Designing a nanobody against proteasome assembly chaperone 4

The nanobody covers two helical stretches and a nearby loop of proteasome assembly chaperone 4 from Glomeromycetes, a surface that mixes hydrophobic side chains with charged ones. All structures and binding changes described here are computed predictions, not laboratory observations.

Target sequence: MPSEPTTPLCKVYNSTHLFINQKVLFQITTFEDSAFIWVGVAENEVLGNLAVAMPPISSRNNNNNIKASATTILTKDLTETSKQFGQKLATKFKKQFFVSFNLPSNADQMMFSFAEKKVISMINEIWIP

Starting nanobody: QVQLVESGGSLVQPGGSLRLSCAASGRIDDTYSIGWFRQAPGKEREFVAAIQLLDGSTNYADSAKGRFTLSRDNTKNTVYLQMNSLKPDDTAVYYCAATDSLFGLNLEEFYDYWGQGTQVTVSS

Folding the sequences together gives this model.
């Protein structure tokens, strides 16, 4: 039986952005219904935290409290940033996310928000119909 | 677009209570947060309280803790600010605002959408 050519199942997207004087590195690896999100800083590229979030399950219950579940797989600190971000992404995009959010220990709210906005912008460019 | 409309501002006596409402329309979903800010005459706008719609968690300015309570009706796109034990220093225009950021919820520059404000006056 002849078959149609298939689209690649895995794609890697990279970007680099400056926050003040710090290069922040972004890598998004997409699969059919999921993505792996890695964020780090130049000259200290680590994979120290990892969380997984599952999309919300469709329900006959019209309850606005239904949201994505998330759990931490690896942590080098006590922050829950990767878990919280994963839960938000899975809720917003209705897909599975693995999130590894590795900003410096002295990062402030502005740096975290910068990184969050860049990831969401990249996802929107990747998955815009 | 997102539109926010505040209501419930009025004149109230010291020690009184007032409930403000923030009705949201447009593309607000559970990944957004709703914040309340206030601006007294001649002063800079200051943070009052915020609620993350995703998990219901709340954050309050020190001046609001113990007196103000945020809540959301899960069946409506409306957030409520219950203000108890009101003082003359609470007199201000109260604004609701919305952001899709997880961070900086007490910082007005992180909010993209703003209501027109509702006047609260605490006076005898």
């Amino acid at each position: 039986m002849p078959s149609e050519p298939t689209t690649p199942l895995c794609k890697v997207y990279n970007s680099t952005h400056l926050f003040i004087n710090q290069k922040v590195l972004f890598q998004i690896t997409t699969f059919e219904d999921s993505a792996f999100i890695w964020v780090g800083v130049a000259e200290n590229e680590v994979l120290g935290n990892l969380a997984v979030a599952m999309p919300p399950i469709s329900s006959r219950n019209n309850n606005n409290n239904i949201k994505a579940s998330a759990t931490t797989i690896l942590t080098k600190d006590l922050t829950e940033t990767s878990k919280q971000f994963g839960q938000k992404l899975a809720t917003k995009f209705k897909k599975q996310f693995f999130v590894s959010f590795n900003l410096p220990s002295n990062a402030d709210q502005m740096m975290f928000s910068f990184a969050e906005k860049k990831v969401i912008s990249m996802i929107n460019e990747i998955w815009i119909p | 677009q997102v539109q926010l409309v505040e209501s419930g501002g009025s004149l109230v006596q010291p020690g009184g209570s007032l409930r403000l409402s923030c009705a949201a329309s447009g593309r607000i979903d559970d990944t957004y947060s709703i914040g309340w800010f206030r601006q007294a005459p001649g002063k800079e706008r200051e943070f009052v309280a915020a609620i993350q719609l995703l998990d219901g968690s709340t954050n309050y300015a020190d001046s609001a803790k113990g007196r103000f309570t945020l809540s959301r009706d899960n069946t409506k796109n409306t957030v409520y600010l219950q203000m108890n034990s009101l003082k003359p220093d609470d007199t201000a225009v109260y604004y609701c605002a919305a952001t899709d950021s997880l961070f900086g919820l007490n910082l007005e520059e992180f909010y993209d959408y703003w209501g027109q404000g509702t006047q609260v006056t605490v006076s005898s």

Residues are numbered sequentially along each chain, not by an antibody scheme. The binder starts with CDR1 and CDR2 against the target helix bearing K88, while CDR3 spans that helix and the one bearing E116. Each round mutates the parent, meaning the best design so far.

1. Binder S101, in CDR3, hydrogen-bonds to target E116. What does S101L do?

Result: Predicted binding is improved, and the mutant becomes the parent. L101 rests against target E116 and K117, while binder F103 gains backbone hydrogen bonds to target S113 and E116. Covering the hydrocarbon stems of charged residues probably repays the loss of serine's bond.

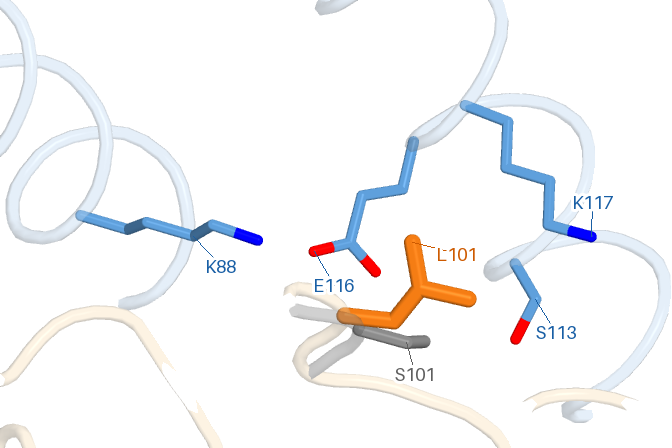
S101L, with the old side chain gray, the new one orange, and target K88, S113, E116 and K117 blue. The close-ups each come from a single predicted structure, whose polar contacts are dashed; the description keeps to bonds found in a majority of the models.

2. Binder T31, in CDR1, touches target K88, T91 and K92; binder F103, in CDR3, lies against target T81, F112, S113 and E116. How does T31R with F103L fare?

Result: The pair is predicted to be severely damaging and is dropped. No reliable bound arrangement emerges. Arginine may be repelled by the two lysines, but either mutation could be responsible.

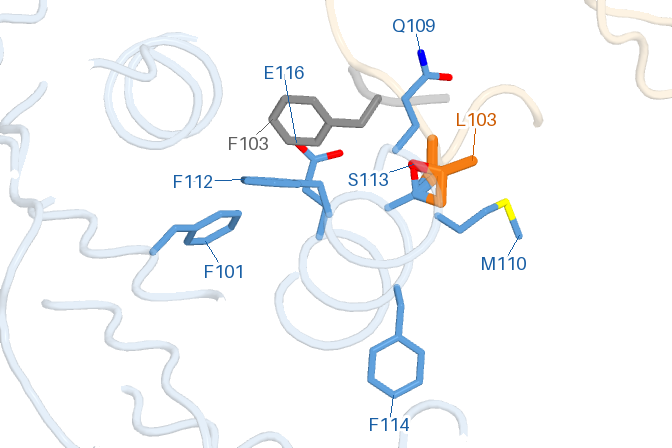
F103L, shown with target residues including F112, S113 and E116.

3. Binder G104, in CDR3, makes a backbone hydrogen bond to target Q109, and binder T31 sits by the lysines. What follows from T31D with G104L?

Result: Predicted binding is much weaker, so the parent stays. The nanobody cannot be placed with confidence. Aspartate might suit the lysines' charge yet pack poorly, or the loop may need glycine's flexibility.

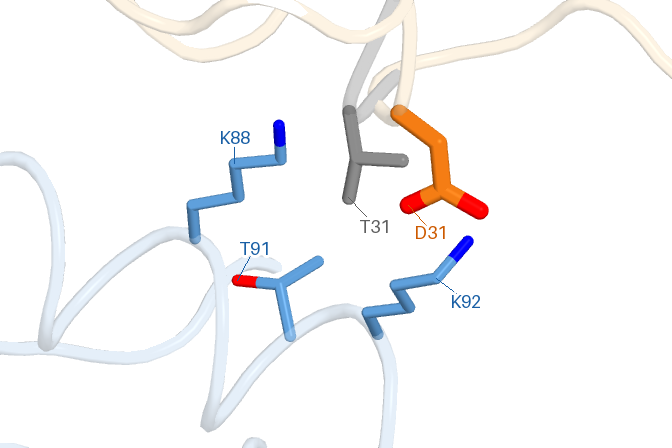
T31D laid onto the parent's pose, beside target K88, T91 and K92.

4. Binder D30, in CDR1, contacts target K67, and binder F103 reaches across both helices. What is the effect of D30S with F103M?

Result: Predicted binding is reduced, and neither mutation is kept. S30 only grazes target I66 and T91. M103 preserves the backbone bonds but no longer packs against target T81 or E116, suggesting that methionine fills this space less well than the ring.

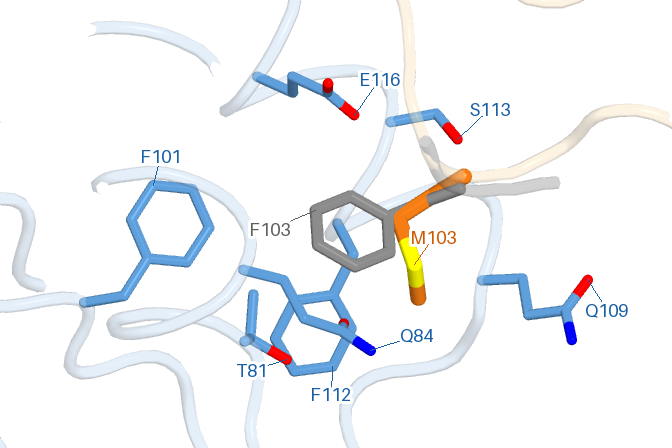
F103M among target residues including T81, F112, S113 and E116.

5. In the binder's CDR3, L102 nestles among target Q84, F85, K88 and E116, and L107 meets target M110. What happens with L102R and L107V?

Result: The pair is expected to reduce affinity sharply and is discarded. There is no dependable pose to inspect. Plausibly, arginine brings an unwelcome charge beside target F85 and K88, though the shorter valine may also cost contact.

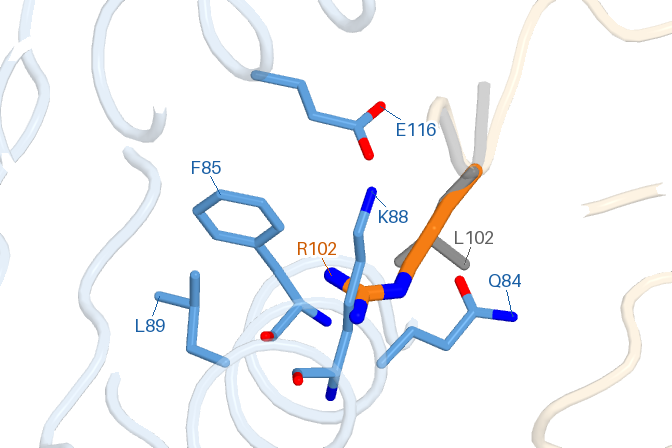
L102R superimposed on the parent's pose, with target Q84, F85, K88, L89 and E116.

6. Binder L54, in CDR2, touches target Q87, K88 and T91 and has a backbone hydrogen bond to K67. Binder F110, in CDR3, covers target M110, S113 and K117. How do L54K and F110L perform together?

Result: Predicted binding is greatly reduced, and the parent stands. K54 merely brushes target Q87, and L110 scarcely reaches target S113 and K117. Lost packing on both helices seems to outweigh a new salt bridge from binder D100 to target K92.

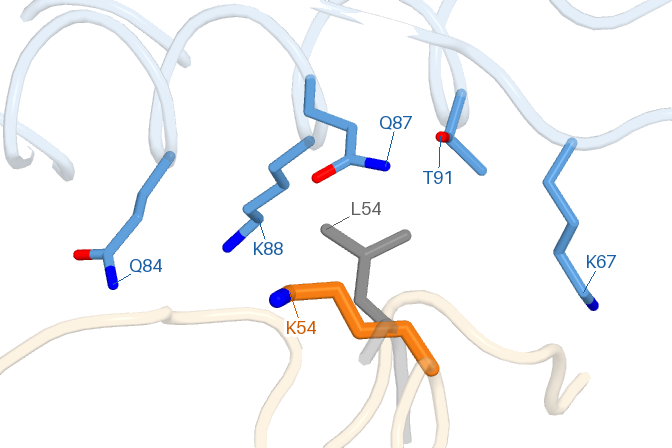
L54K with target K67, Q84, Q87, K88 and T91.

7. Binder D30 leans on target K67, and binder L102 on target Q84, F85, K88 and E116. What comes of D30V with L102M?

Result: The pair is predicted to be advantageous, and both mutations carry forward. V30 contacts target N65, while M102 keeps all of leucine's partners. Flexible methionine may fit more comfortably, or valine may suit the target loop; their contributions cannot be separated.

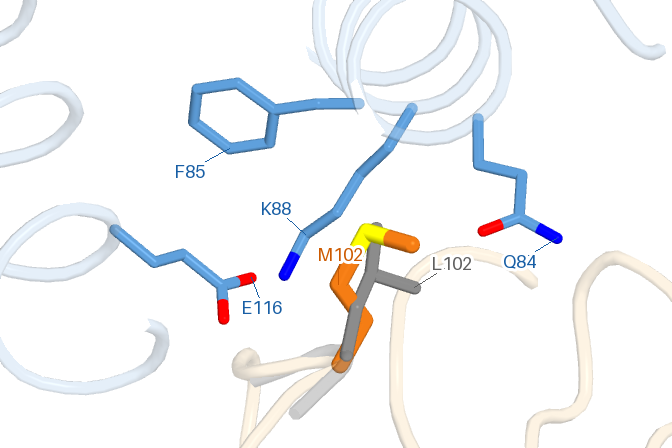
L102M with target Q84, F85, K88 and E116.

8. Binder F103 now touches target F101 as well as T81, F112, S113 and E116. Binder F110 still covers target M110, S113 and K117. What do F103Q and F110L do?

Result: Predicted binding is weaker, and the parent is retained. Q103 packs against only target F112 and S113, and L110 just skims S113. Removing both rings probably leaves too much surface uncovered.

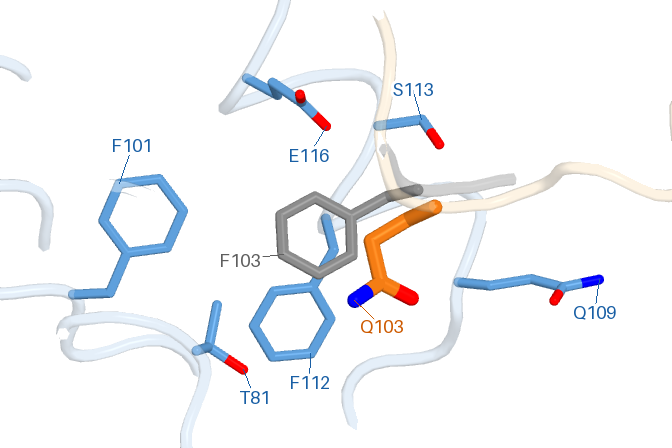
F103Q near target residues including T81, F101, F112 and S113.

9. With binder F103 against the same five target residues, what does F103L do alone?

Result: It is expected to reduce affinity and is not adopted. L103 has backbone bonds to target S113 and E116 but loses the packing against T81, F101 and E116. Binder M102 also loses target K88, and binder F110 loses target K117. In this pose, leucine appears too small to replace the ring.

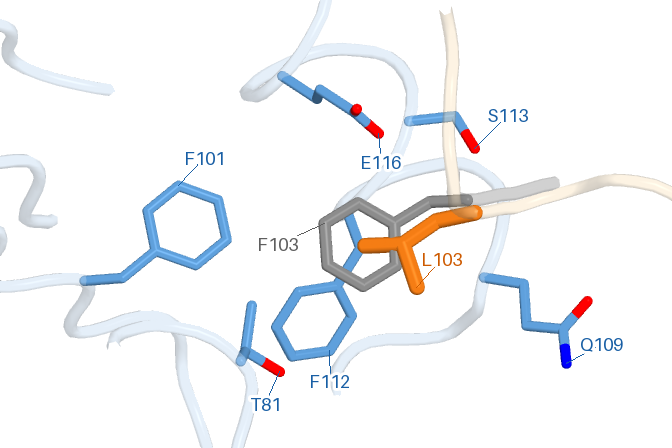
F103L near target residues including T81, F101, F112 and E116.

10. Binder T31 rests on target K88, T91 and K92. What is the effect of T31V, which exchanges a hydroxyl for a methyl group?

Result: The mutation is predicted to be highly damaging and is set aside. V31 makes no lasting target contact, and binder L54 loses its backbone bond to target K67. Since the two side chains are similar in shape, threonine's polarity probably helps seat CDR1.

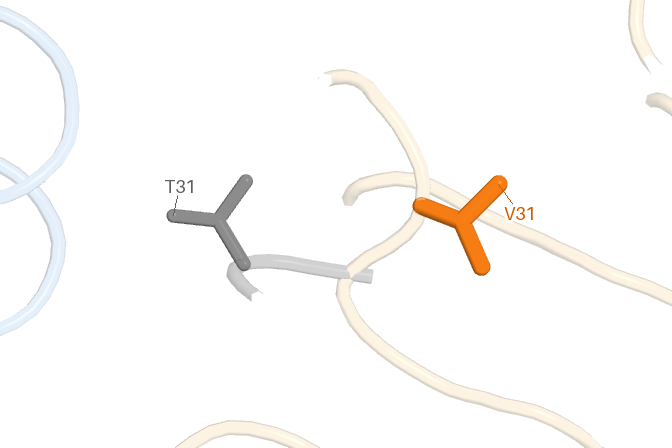
T31V, with the old binder laid onto the new pose and no target residue close enough to draw.

11. Binder T99, in CDR3, has no consistent target contact, while binder F103 lies against target T81, F101, F112, S113 and E116. How does T99V with F103L fare?

Result: Predicted binding is much stronger, and this becomes the parent. V99 hardly touches target K117, but the pose shifts. L103 now sits among target T81, Q84, F85, K88 and E116, largely where binder M102 used to be. Binder D29 gains a salt bridge to target K92, and binder Q52 a hydrogen bond to target K88. Only T99V separates this design from that of round 9, so valine makes the difference when leucine is present, perhaps by reshaping CDR3. Its effect alone is untested.

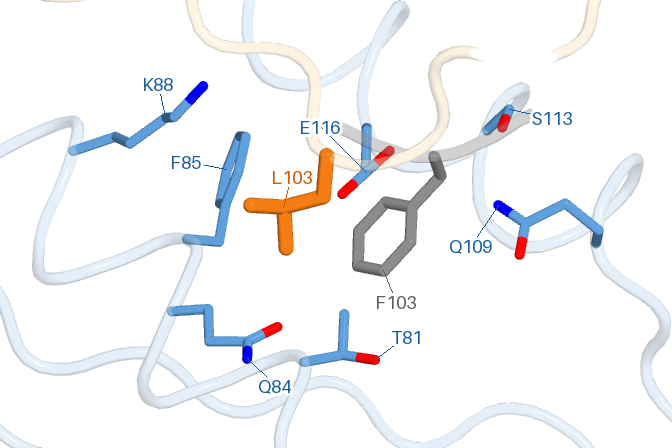
F103L with target residues including T81, Q84, F85, K88 and E116.

12. Binder E108, in CDR3, has no stable partner on the target. What does E108P do?

Result: Predicted binding is essentially unchanged, and the parent keeps E108. Proline likewise makes no steady contact, and binder E109 loses touch with target M110. The position probably tolerates the change because it contributes little to the interface.

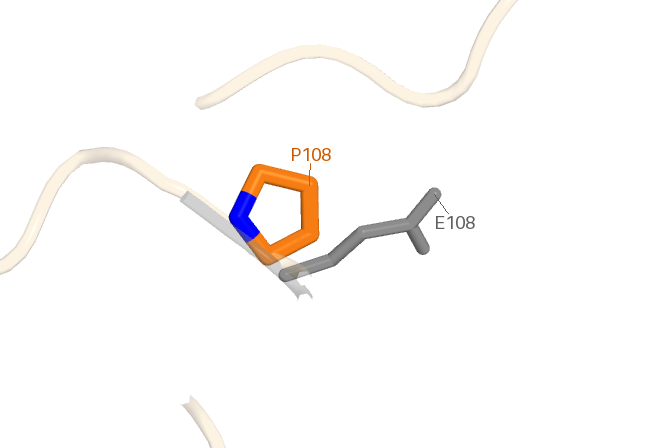
E108P, with no target residue near enough to be shown.

13. Binder D100 forms a salt bridge with target K92. Binder M102 lies along target S113, E116, K117 and I120, with a backbone bond to K88. What follows from D100P with M102N?

Result: Predicted binding is far weaker, and both are dropped. P100 meets target I120, while N102 hydrogen-bonds to target K88 and gives up methionine's packing. Binder L101 also loses target K88 and L89. The missing charge pair and reduced hydrophobic contact may both contribute.

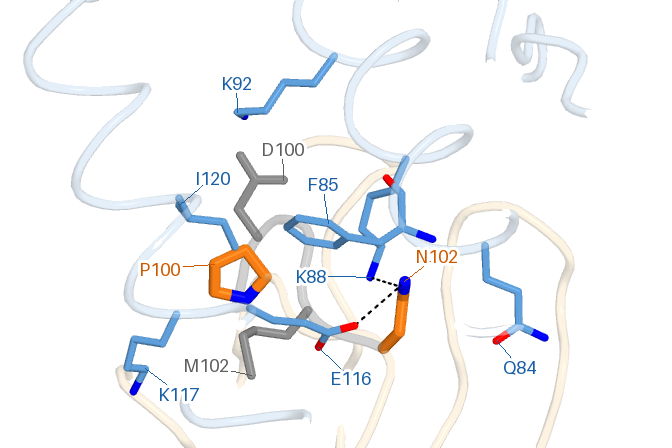
M102N and D100P with target residues including K88, K92, E116 and I120.

14. Binder V99 lightly touches target K117, and binder D100 pairs with target K92. What happens with V99N and D100L?

Result: The pair is expected to reduce affinity greatly, so the parent remains. The pose moves: N99 has no regular contact, L100 meets target I120, and binder L101 leaves target K88, L89 and K92. As in round 13, losing aspartate may unseat the loop, although neither round isolates it.

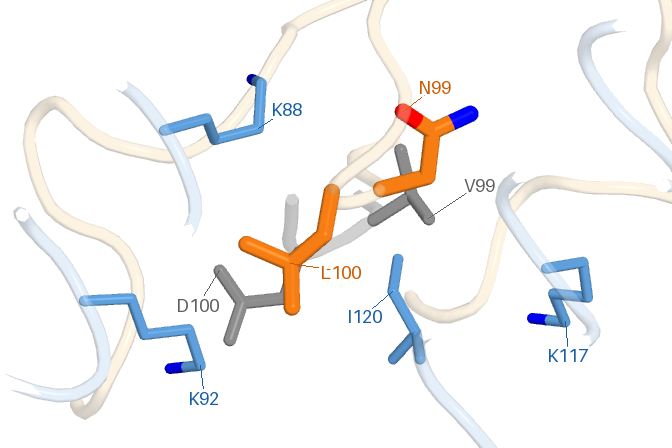
D100L and V99N with target K88, K92, K117 and I120.

15. Binder L101 contacts target K88, L89, K92 and I120, and binder L103 occupies the site around target F85. What do L101S and L103F, both returns to starting residues, do?

Result: Predicted binding is strongly reduced, and neither is kept. The pose shifts, with S101 again bonding to target E116 and F103 back beside target F101 and F112. The links from binder D29 and Q52 to the target lysines disappear. Binder V99 is apparently not enough to hold the newer pose without one or both leucines.

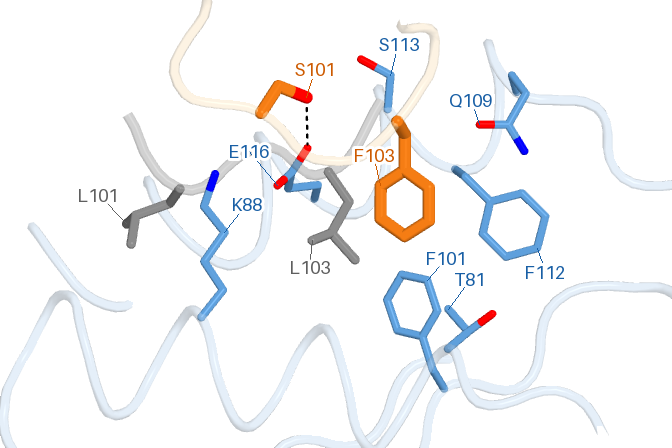
L103F and L101S with target residues including T81, F101, F112 and E116.

The best design overall comes from round 11. It carries D30V, T99V, S101L, L102M and F103L, its interface is confidently modelled, and its predicted binding is much stronger than that of the starting nanobody.

Final nanobody: QVQLVESGGSLVQPGGSLRLSCAASGRIDVTYSIGWFRQAPGKEREFVAAIQLLDGSTNYADSAKGRFTLSRDNTKNTVYLQMNSLKPDDTAVYYCAAVDLMLGLNLEEFYDYWGQGTQVTVSS

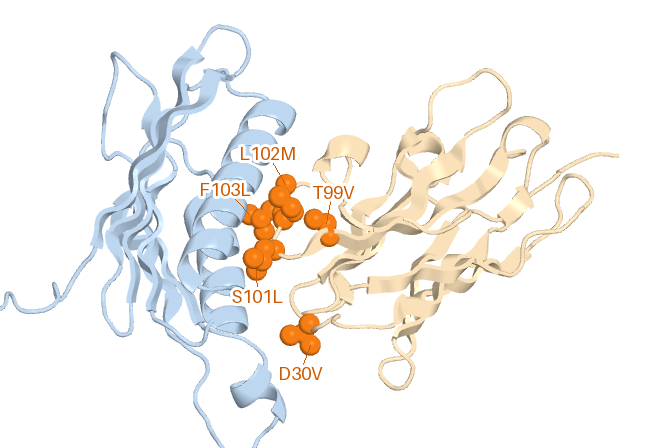
The final complex, with the target pale blue, the binder pale orange and side chains that differ from the start as orange spheres.

The predictions favor a binder that lays hydrophobic CDR3 side chains across both helices: L101 against target L89 and I120, M102 along target S113, E116 and K117, L103 beside target F85, and aromatic F110 over target M110 and F114. Leucine at binder position 103 is favored only alongside V99; with T99, phenylalanine is preferred.

Around this core, the favored design gives the target's lysines polar partners: binder D29 and D100 for K92, binder Q52 for K88, and binder D112 for K117. It also keeps the small, polar T31, where even valine is predicted to be very costly. On the less certain evidence of paired mutations, the binder changes to avoid are arginine or asparagine at 102, lysine at 54, leucine at 104 or 110, and loss of the aspartate at 100.